The target was a protein tyrosine phosphatase from Actinomycetes, or possibly one domain of it, and the binder was a 75-residue helical miniprotein.

Target: MLSVLVVCTGNICRSPAAQLVLGSALDDSVAVTSAGTGAVVGAPVAPRMAGLLSGRGLDPSGFVARPLTEGLVRSADVVLAMTRGHRAAVLELAPAALRRSFLLTELAVIAERLGPGTARSEDAARLAEVVAAAPRARASLDLDRDAPDVEDPYGRTDDVYRRVLDRIEAEAARLVAALRR

Starting binder: MKKKKLSKEEIKDDIKMFVQIFGEDNLEVLLKYIKENIPVKYNKDIIIEALRLYLGEEVFEKRKKEIEKMFDELQ

Backbone model:
């Protein structure tokens, strides 16, 4: 079982959405969890995001927000940050995570550019191949162009929440399609 | 505690990425990464080359004492 940790600030909007979307899109060989750099500890998914997720067939009802810790970063096989600031926070806690910490959008781009791998059976095996090759491929990317931050919807309008969830779903679909080529 | 054997290119890539993420503002995170994850004893020249290249000469010279202290602390 390959573990993926998704990181945002509050752990009530972006990272729970990414957790549920990725968890649904990837097979059972990958476990997706999330945490927040300034988590609203114990909170459910924010109501506006929970409603959108439910409307897309995902179940947010069991989710509980939790703080990002060094232990969580160390135990994760892959860390996905919603923004550059979140990635920096992960690396401040655990610099050793550099080679396995990515922006959500960065990893999908890298997977596409690497093309078909040798592992064919499970999403975890393909993702492990991508992560192993990623540091080299990443060094040549234009991250500002190729890996934009995921916008913070908190306190914003319904359109912002929808746009953010659409973006997360698109990036998840992009990653999954690349893993399965 | 075992450090992964990294190629010369991988060491440069890692240092480049850290400088891109943190710049001058949190050099201590980069130095901690180097100390804990790169076998510094055998890679001093490439680490210094990468730090000069990606921080730039001005920043490297400004922070030179911190960088040298890292090498002194590795026993």
């Amino acid at each position: 079982m390959l573990s993926v940790l998704v990181v945002c600030t509050g752990n009530i909007c972006r990272s729970p959405a990414a957790q549920l979307v990725l968890g649904s899109a990837l097979d059972d060989s990958v476990a997706v969890t999330s945490a927040g750099t300034g988590a609203v500890v114990g909170a459910p998914v924010a109501p506006r995001m929970a409603g959108l997720l439910s409307g897309r067939g995902l179940d947010p009802s069991g989710f509980v927000a939790r703080p990002l810790t060094e232990g969580l970063v160390r135990s994760a096989d892959v860390v996905l940050a919603m923004t550059r600031g979140h990635r920096a926070a992960v690396l401040e806690l655990a610099p050793a995570a550099l080679r396995r910490s990515f922006l959500l959008t960065e990893l999908a781009v890298i997977a596409e550019r690497l093309g078909p791998g040798t592992a064919r059976s499970e999403d975890a095996a393909r993702l492990a191949e991508v992560v192993a090759a990623a540091p080299r491929a990443r060094a040549s990317l234009d991250l500002d162009r190729d890996a934009p931050d995921v916008e913070d919807p908190y306190g914003r309008t319904d359109d912002v929440y929808r746009r953010v969830l659409d973006r997360i779903e698109a990036e998840a679909a992009r990653l999954v399609a690349a893993l399965r080529r | 505690m075992k450090k992964k054997k990294l190629s010369k290119e991988e060491i440069k890539d890692d240092i480049k990425m850290f400088v891109q993420i943190f710049g001058e503002d949190n050099l201590e995170v980069l130095l901690k990464y180097i100390k804990e994850n790169i076998p510094v004893k055998y890679n001093k020249d490439i680490i210094i080359e990468a730090l000069r290249l990606y921080l730039g000469e001005e920043v490297f010279e400004k922070r030179k004492k911190e960088i040298e202290k890292m090498f002194d602390e590795l026993q």

The site was mostly helical, with target residues Ala88, Leu91, Pro95, Ala96 and Leu98 among the charged Glu70, Arg74, Arg87, Glu92, Arg99 and Arg138. Nothing was measured in a lab: all structures and outcomes were computed. Each step made replacements in the reference, meaning the best binder so far.

## Step 1: Asp13 and Asn26

Binder Asp13, in helix 1, and Asn26, in the following loop, both went to Glu. Asp13 had salt-bridged target Arg136 and touched Ala139, while Asn26 had hydrogen-bonded to target Glu92. As long as both replacements were included, the binder was predicted to fall far short of the reference.

It could not be placed reliably, and the pair was dropped. Repulsion between Glu26 and target Glu92 was plausible, but neither replacement was tested alone.

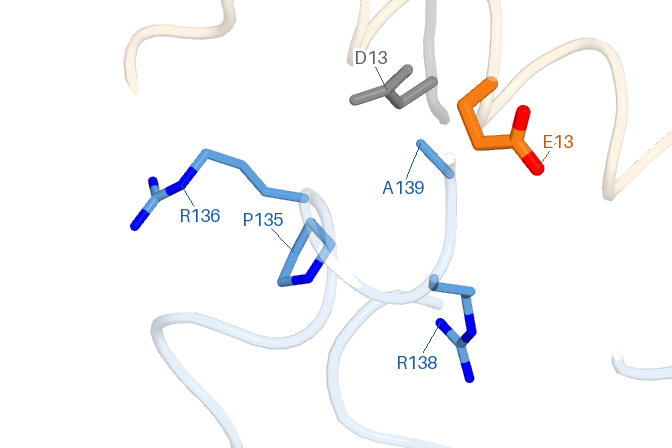
Binder Asp13 to Glu, with the old side chain gray, the new one orange, and target Pro135, Arg136, Arg138 and Ala139 blue. Only one of the repeated predictions is pictured each time, with dashes for its possible hydrogen bonds; the description keeps to bonds found in a majority of the models.

## Step 2: Leu6 and Lys16

Binder Leu6 went to Lys and Lys16 to Arg. Leu6, in a loop, had grazed target Arg99, and Lys16 had hydrogen-bonded to the backbone of target Ala139. With these replacements, predicted binding came out far weaker.

No dependable binding arrangement emerged, so the reference stood. A positive charge near Arg99 may have hurt, though Arg16 could also have contributed.

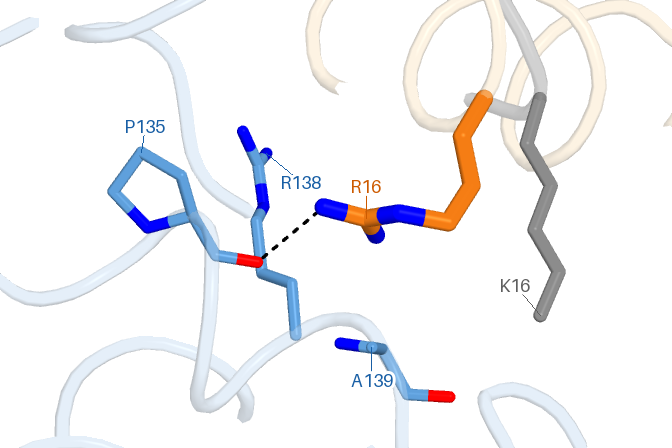
Binder Lys16 to Arg near target Pro135, Arg138 and Ala139.

## Step 3: Met17

Binder Met17, which lay against target Leu98 and Arg138 from helix 1, went to Glu. Introduced into this binder, the replacement was a predicted improvement, and it was carried forward.

Glu17 still touched both residues and added salt bridges to target Arg87 and Arg138. Placing an acid between these arginines probably outweighed losing the Lys16 hydrogen bond and binder Ile21's contact with Arg87.

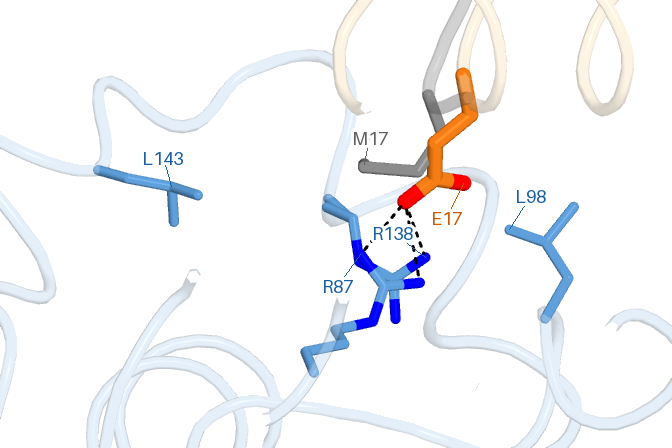
Binder Met17 to Glu among target Arg87, Leu98, Arg138 and Leu143.

## Step 4: Leu6 and Asp14

Binder Leu6 went to Met and Asp14 to His. Leu6 now rested on target Arg99, while Asp14 salt-bridged that arginine and touched target Leu98. Carrying both, the binder was expected to underperform the reference badly.

Its position on the target was uncertain, and it was discarded. Removing an acid from beside Arg99 was the likelier cause, although Met6 could not be ruled out.

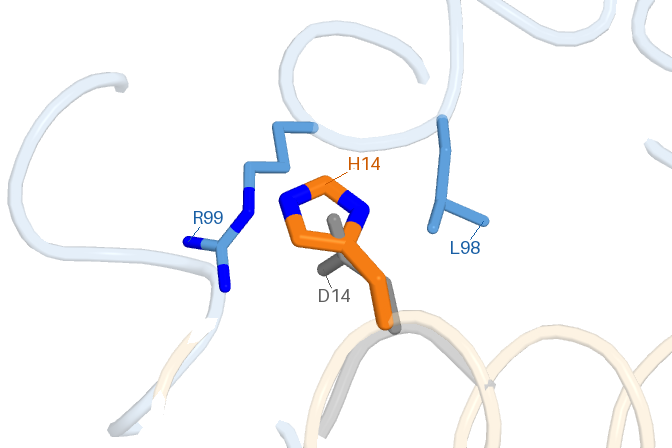
Binder Asp14 to His, overlaid on the earlier design's pose, with target Leu98 and Arg99.

## Step 5: Lys32

Binder Lys32, which leaned on target Pro95 from helix 2, went to Ile. With Ile there, computed binding came out weaker, so Lys stayed.

Ile32 still touched Pro95, while the distant contact between binder Leu6 and target Arg99 disappeared. The contacts did not clearly explain the decline.

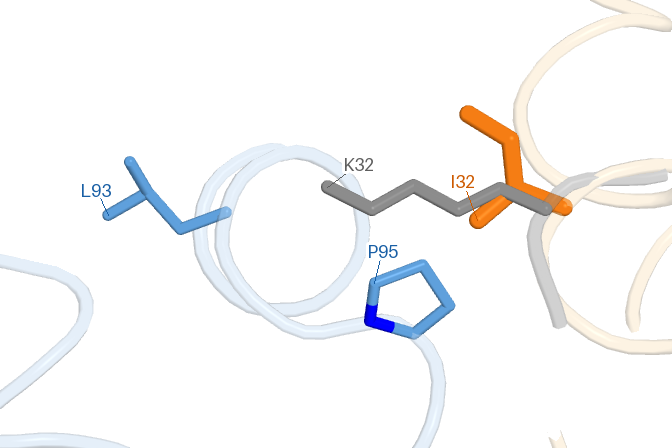
Binder Lys32 to Ile beside target Leu93 and Pro95.

## Step 6: Ile21 and Tyr33

Binder Ile21 and Tyr33 both went to Val. Ile21 had touched target Ala88, and Tyr33 had covered target Pro95 and Ala96. Together, the replacements were a large setback for predicted binding and were not kept.

The model could not position this variant with confidence. Both side chains shrank, probably leaving the nonpolar patch poorly covered, but their effects could not be separated.

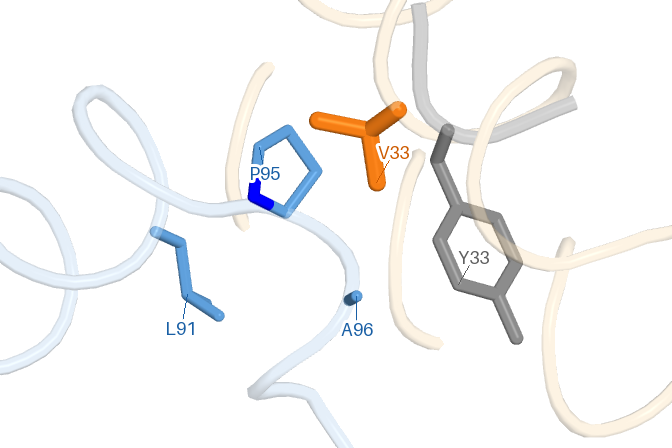
Binder Tyr33 to Val, overlaid on the earlier design's pose, with target Leu91, Pro95 and Ala96.

## Step 7: Asn26 and Lys32

Binder Asn26 went to Lys and Lys32 to Arg. The old residues had, respectively, hydrogen-bonded to target Glu92 and touched target Pro95. With both included, the binder was predicted to outbind the reference, and it became the new one.

Lys26 lay along Glu92 and salt-bridged it. Arg32 kept the Pro95 contact, salt-bridged target Glu70 and hydrogen-bonded to the backbone of target Leu93, despite sitting near the like-charged target Arg74. Matching this acidic edge likely helped, but the credit belonged to the pair.

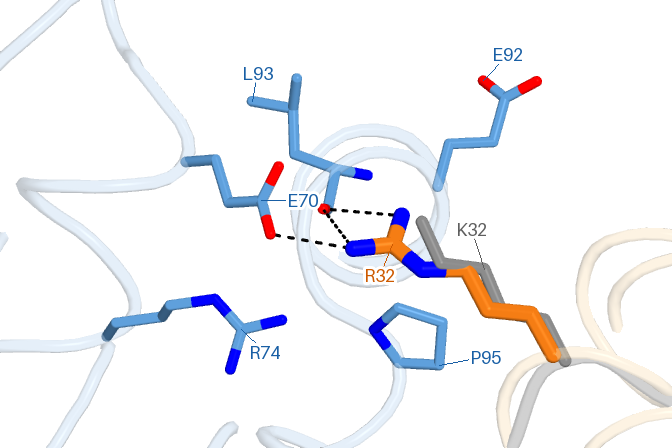
Binder Lys32 to Arg with target Glu70, Arg74, Glu92, Leu93 and Pro95.

## Step 8: Phe22

Binder Phe22, which spanned target Ala88, Leu91 and Glu92 from helix 1, went to Leu. Modelled binding came out weaker than for the reference, and Phe was retained.

Leu22 no longer reached Leu91, although binder Phe18 and Ile21 now did. Binder Leu6 and Glu10 stopped resting against target Arg99, and Arg32 lost its backbone hydrogen bond. The smaller side chain apparently let the binder settle into a poorer fit.

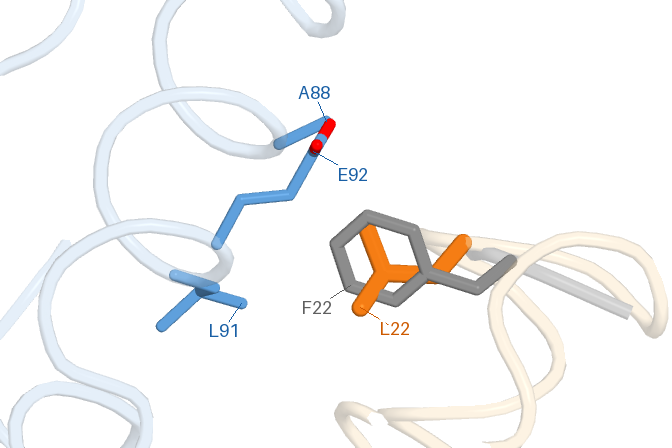
Binder Phe22 to Leu over target Ala88, Leu91 and Glu92.

## Step 9: Val29 and Arg32

Binder Val29 went to Ile and Arg32 to Leu. Val29 had sat against target Glu92 and Pro95, while Arg32 had engaged target Glu70, Leu93 and Pro95. The pair was a predicted setback for binding and was left behind.

Ile29 made the same contacts as Val, but Leu32 kept only Pro95. Losing the salt bridge and hydrogen bond was the probable cost, though Ile29 was never tested alone.

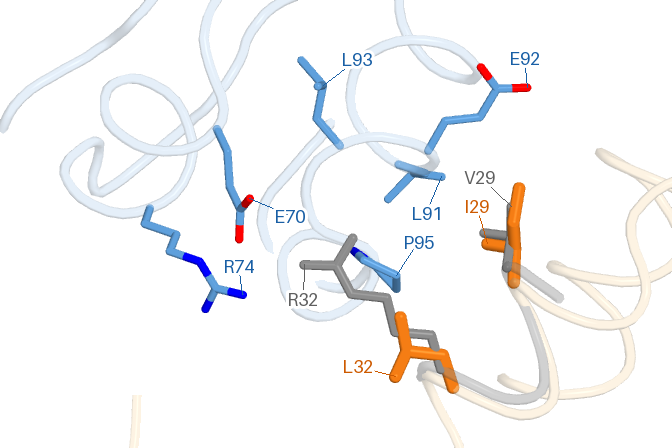
Binder Arg32 to Leu and Val29 to Ile near target Glu70, Arg74, Glu92 and Pro95.

## Step 10: Arg63

Binder Arg63, in helix 4 and without lasting target contact, went to Lys. The variant was predicted to track the reference closely and did not displace it.

Lys63 also stayed clear of the target, and keeping the same charge so far from the site presumably changed little.

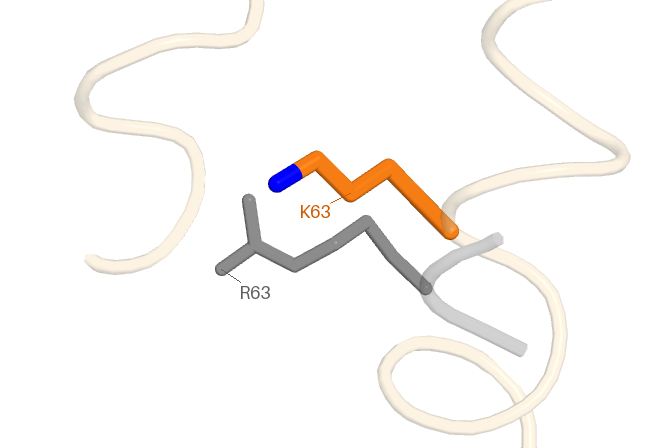
Binder Arg63 to Lys, with no target residue close enough to draw.

## Step 11: Leu74

Binder Leu74, also in helix 4 and not steadily touching the target, went to Asn. With Asn there, computed binding came out about equal, and the reference was unchanged.

Asn74 made no consistent contact either, which probably explained why a switch to a polar side chain mattered so little.

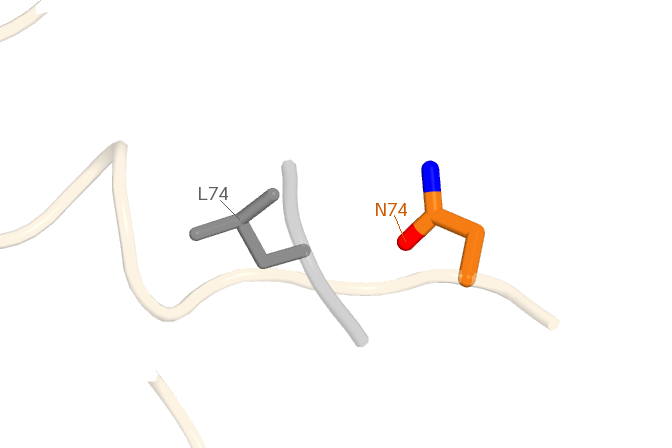
Binder Leu74 to Asn, with the old binder overlaid on the new pose and no target residue close enough to draw.

## Step 12: Glu10 and Val29

Binder Glu10 and Val29 both went to Ala. Glu10 had lain against target Arg99 and salt-bridged it, and Val29 had touched target Glu92 and Pro95. These replacements were a major setback for predicted binding and were rejected.

Ala10 only brushed Arg99, and Ala29 hardly reached Pro95. Either loss, or both, could have driven the result.

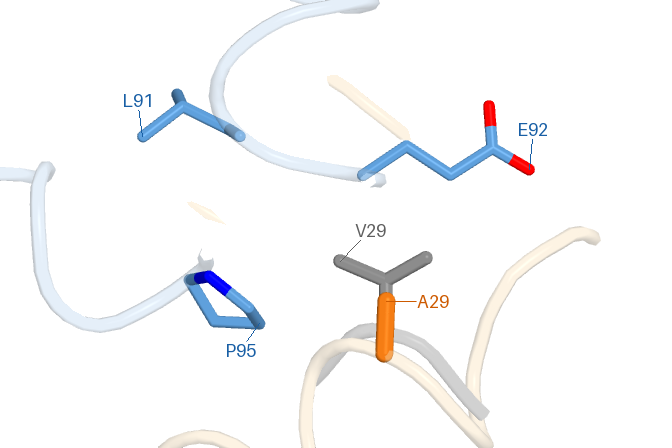
Binder Val29 to Ala beside target Leu91, Glu92 and Pro95.

## Step 13: Glu17

Binder Glu17, which salt-bridged target Arg87 and Arg138 and touched Leu98, went to Leu. As long as Leu was there, the binder was expected to trail the reference, so Glu remained.

Leu17 touched Leu98 and Arg138 but could not form salt bridges, and binder Glu10 lost its own to target Arg99. New contacts from binder Ile21 to Arg87 and from Arg32 to the target Glu92 backbone did not appear to compensate. Both Met and Leu had now fared worse than Glu, suggesting that charge mattered here.

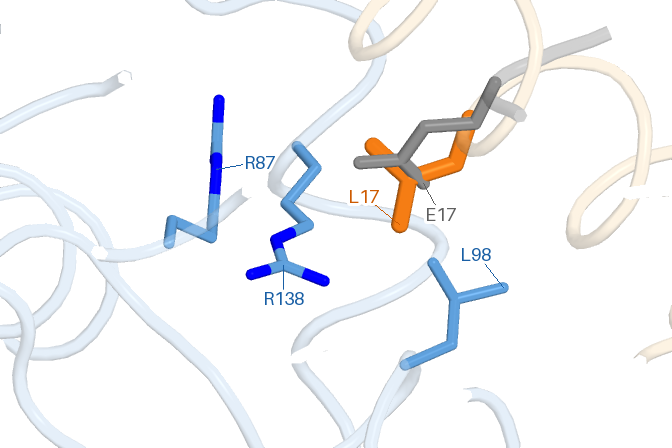
Binder Glu17 to Leu among target Arg87, Leu98 and Arg138.

## Step 14: Val29

Binder Val29, nestled against target Glu92 and Pro95, went to Tyr. With this replacement, predicted binding came out much weaker, and Val was kept.

Tyr29 touched Glu92 but not Pro95. Binder Lys26 no longer lay along Glu92, and Arg32 lost its hydrogen bond to target Leu93. The ring was probably too bulky for this spot and disturbed its neighbors.

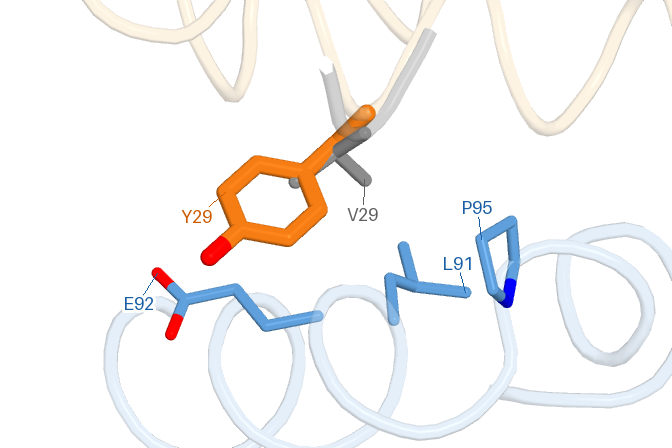
Binder Val29 to Tyr near target Leu91, Glu92 and Pro95.

## Step 15: Phe18

Binder Phe18, which covered target Pro95 and Leu98 from helix 1, went to Asn. Introduced alone, the replacement was a severe setback for modelled binding and was not adopted.

No trustworthy pose was found. A small polar amide was likely a poor substitute for an aromatic ring on this nonpolar surface.

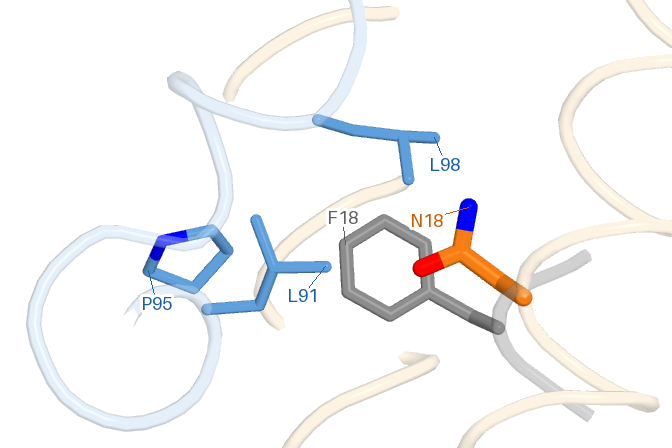
Binder Phe18 to Asn with target Leu91, Pro95 and Leu98.

## What the target wanted

The best design came from step 7 and carried Met17 to Glu, Asn26 to Lys and Lys32 to Arg. Its interface was confidently modelled, and it was predicted to bind far better than the starting binder.

Final binder: MKKKKLSKEEIKDDIKEFVQIFGEDKLEVLLRYIKENIPVKYNKDIIIEALRLYLGEEVFEKRKKEIEKMFDELQ

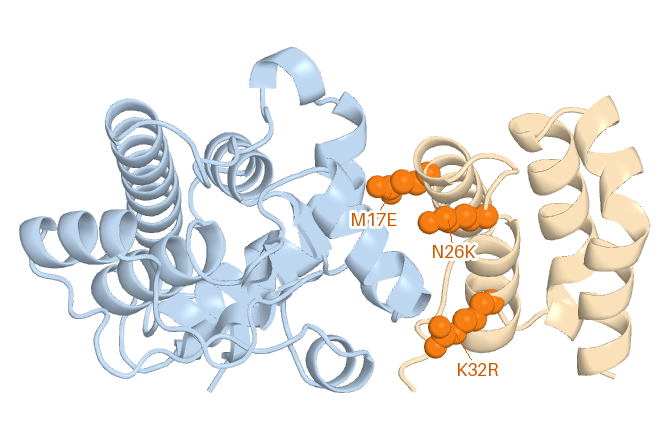
The final complex, with the target pale blue, the binder pale orange and side chains differing from the start as orange spheres.

The predictions favored a nonpolar center flanked by complementary charges. Binder Phe18 and Phe22 supplied large rings over target Leu91, Pro95 and Leu98, with compact Val29 beside Pro95. Binder Ile21 and Tyr33 extended that cover, although they were only tested together.

On the basic side, the predictions favored binder Glu17 between target Arg87 and Arg138 and, on evidence from paired replacements, Glu10 and Asp14 at target Arg99. On the acidic side, they favored the combination of binder Lys26 at target Glu92 and Arg32 at target Glu70. Changes to avoid were smaller side chains at binder positions 18 and 22, a bulky ring at 29, nonpolar residues at 17 or 32, and probably an acid at 26.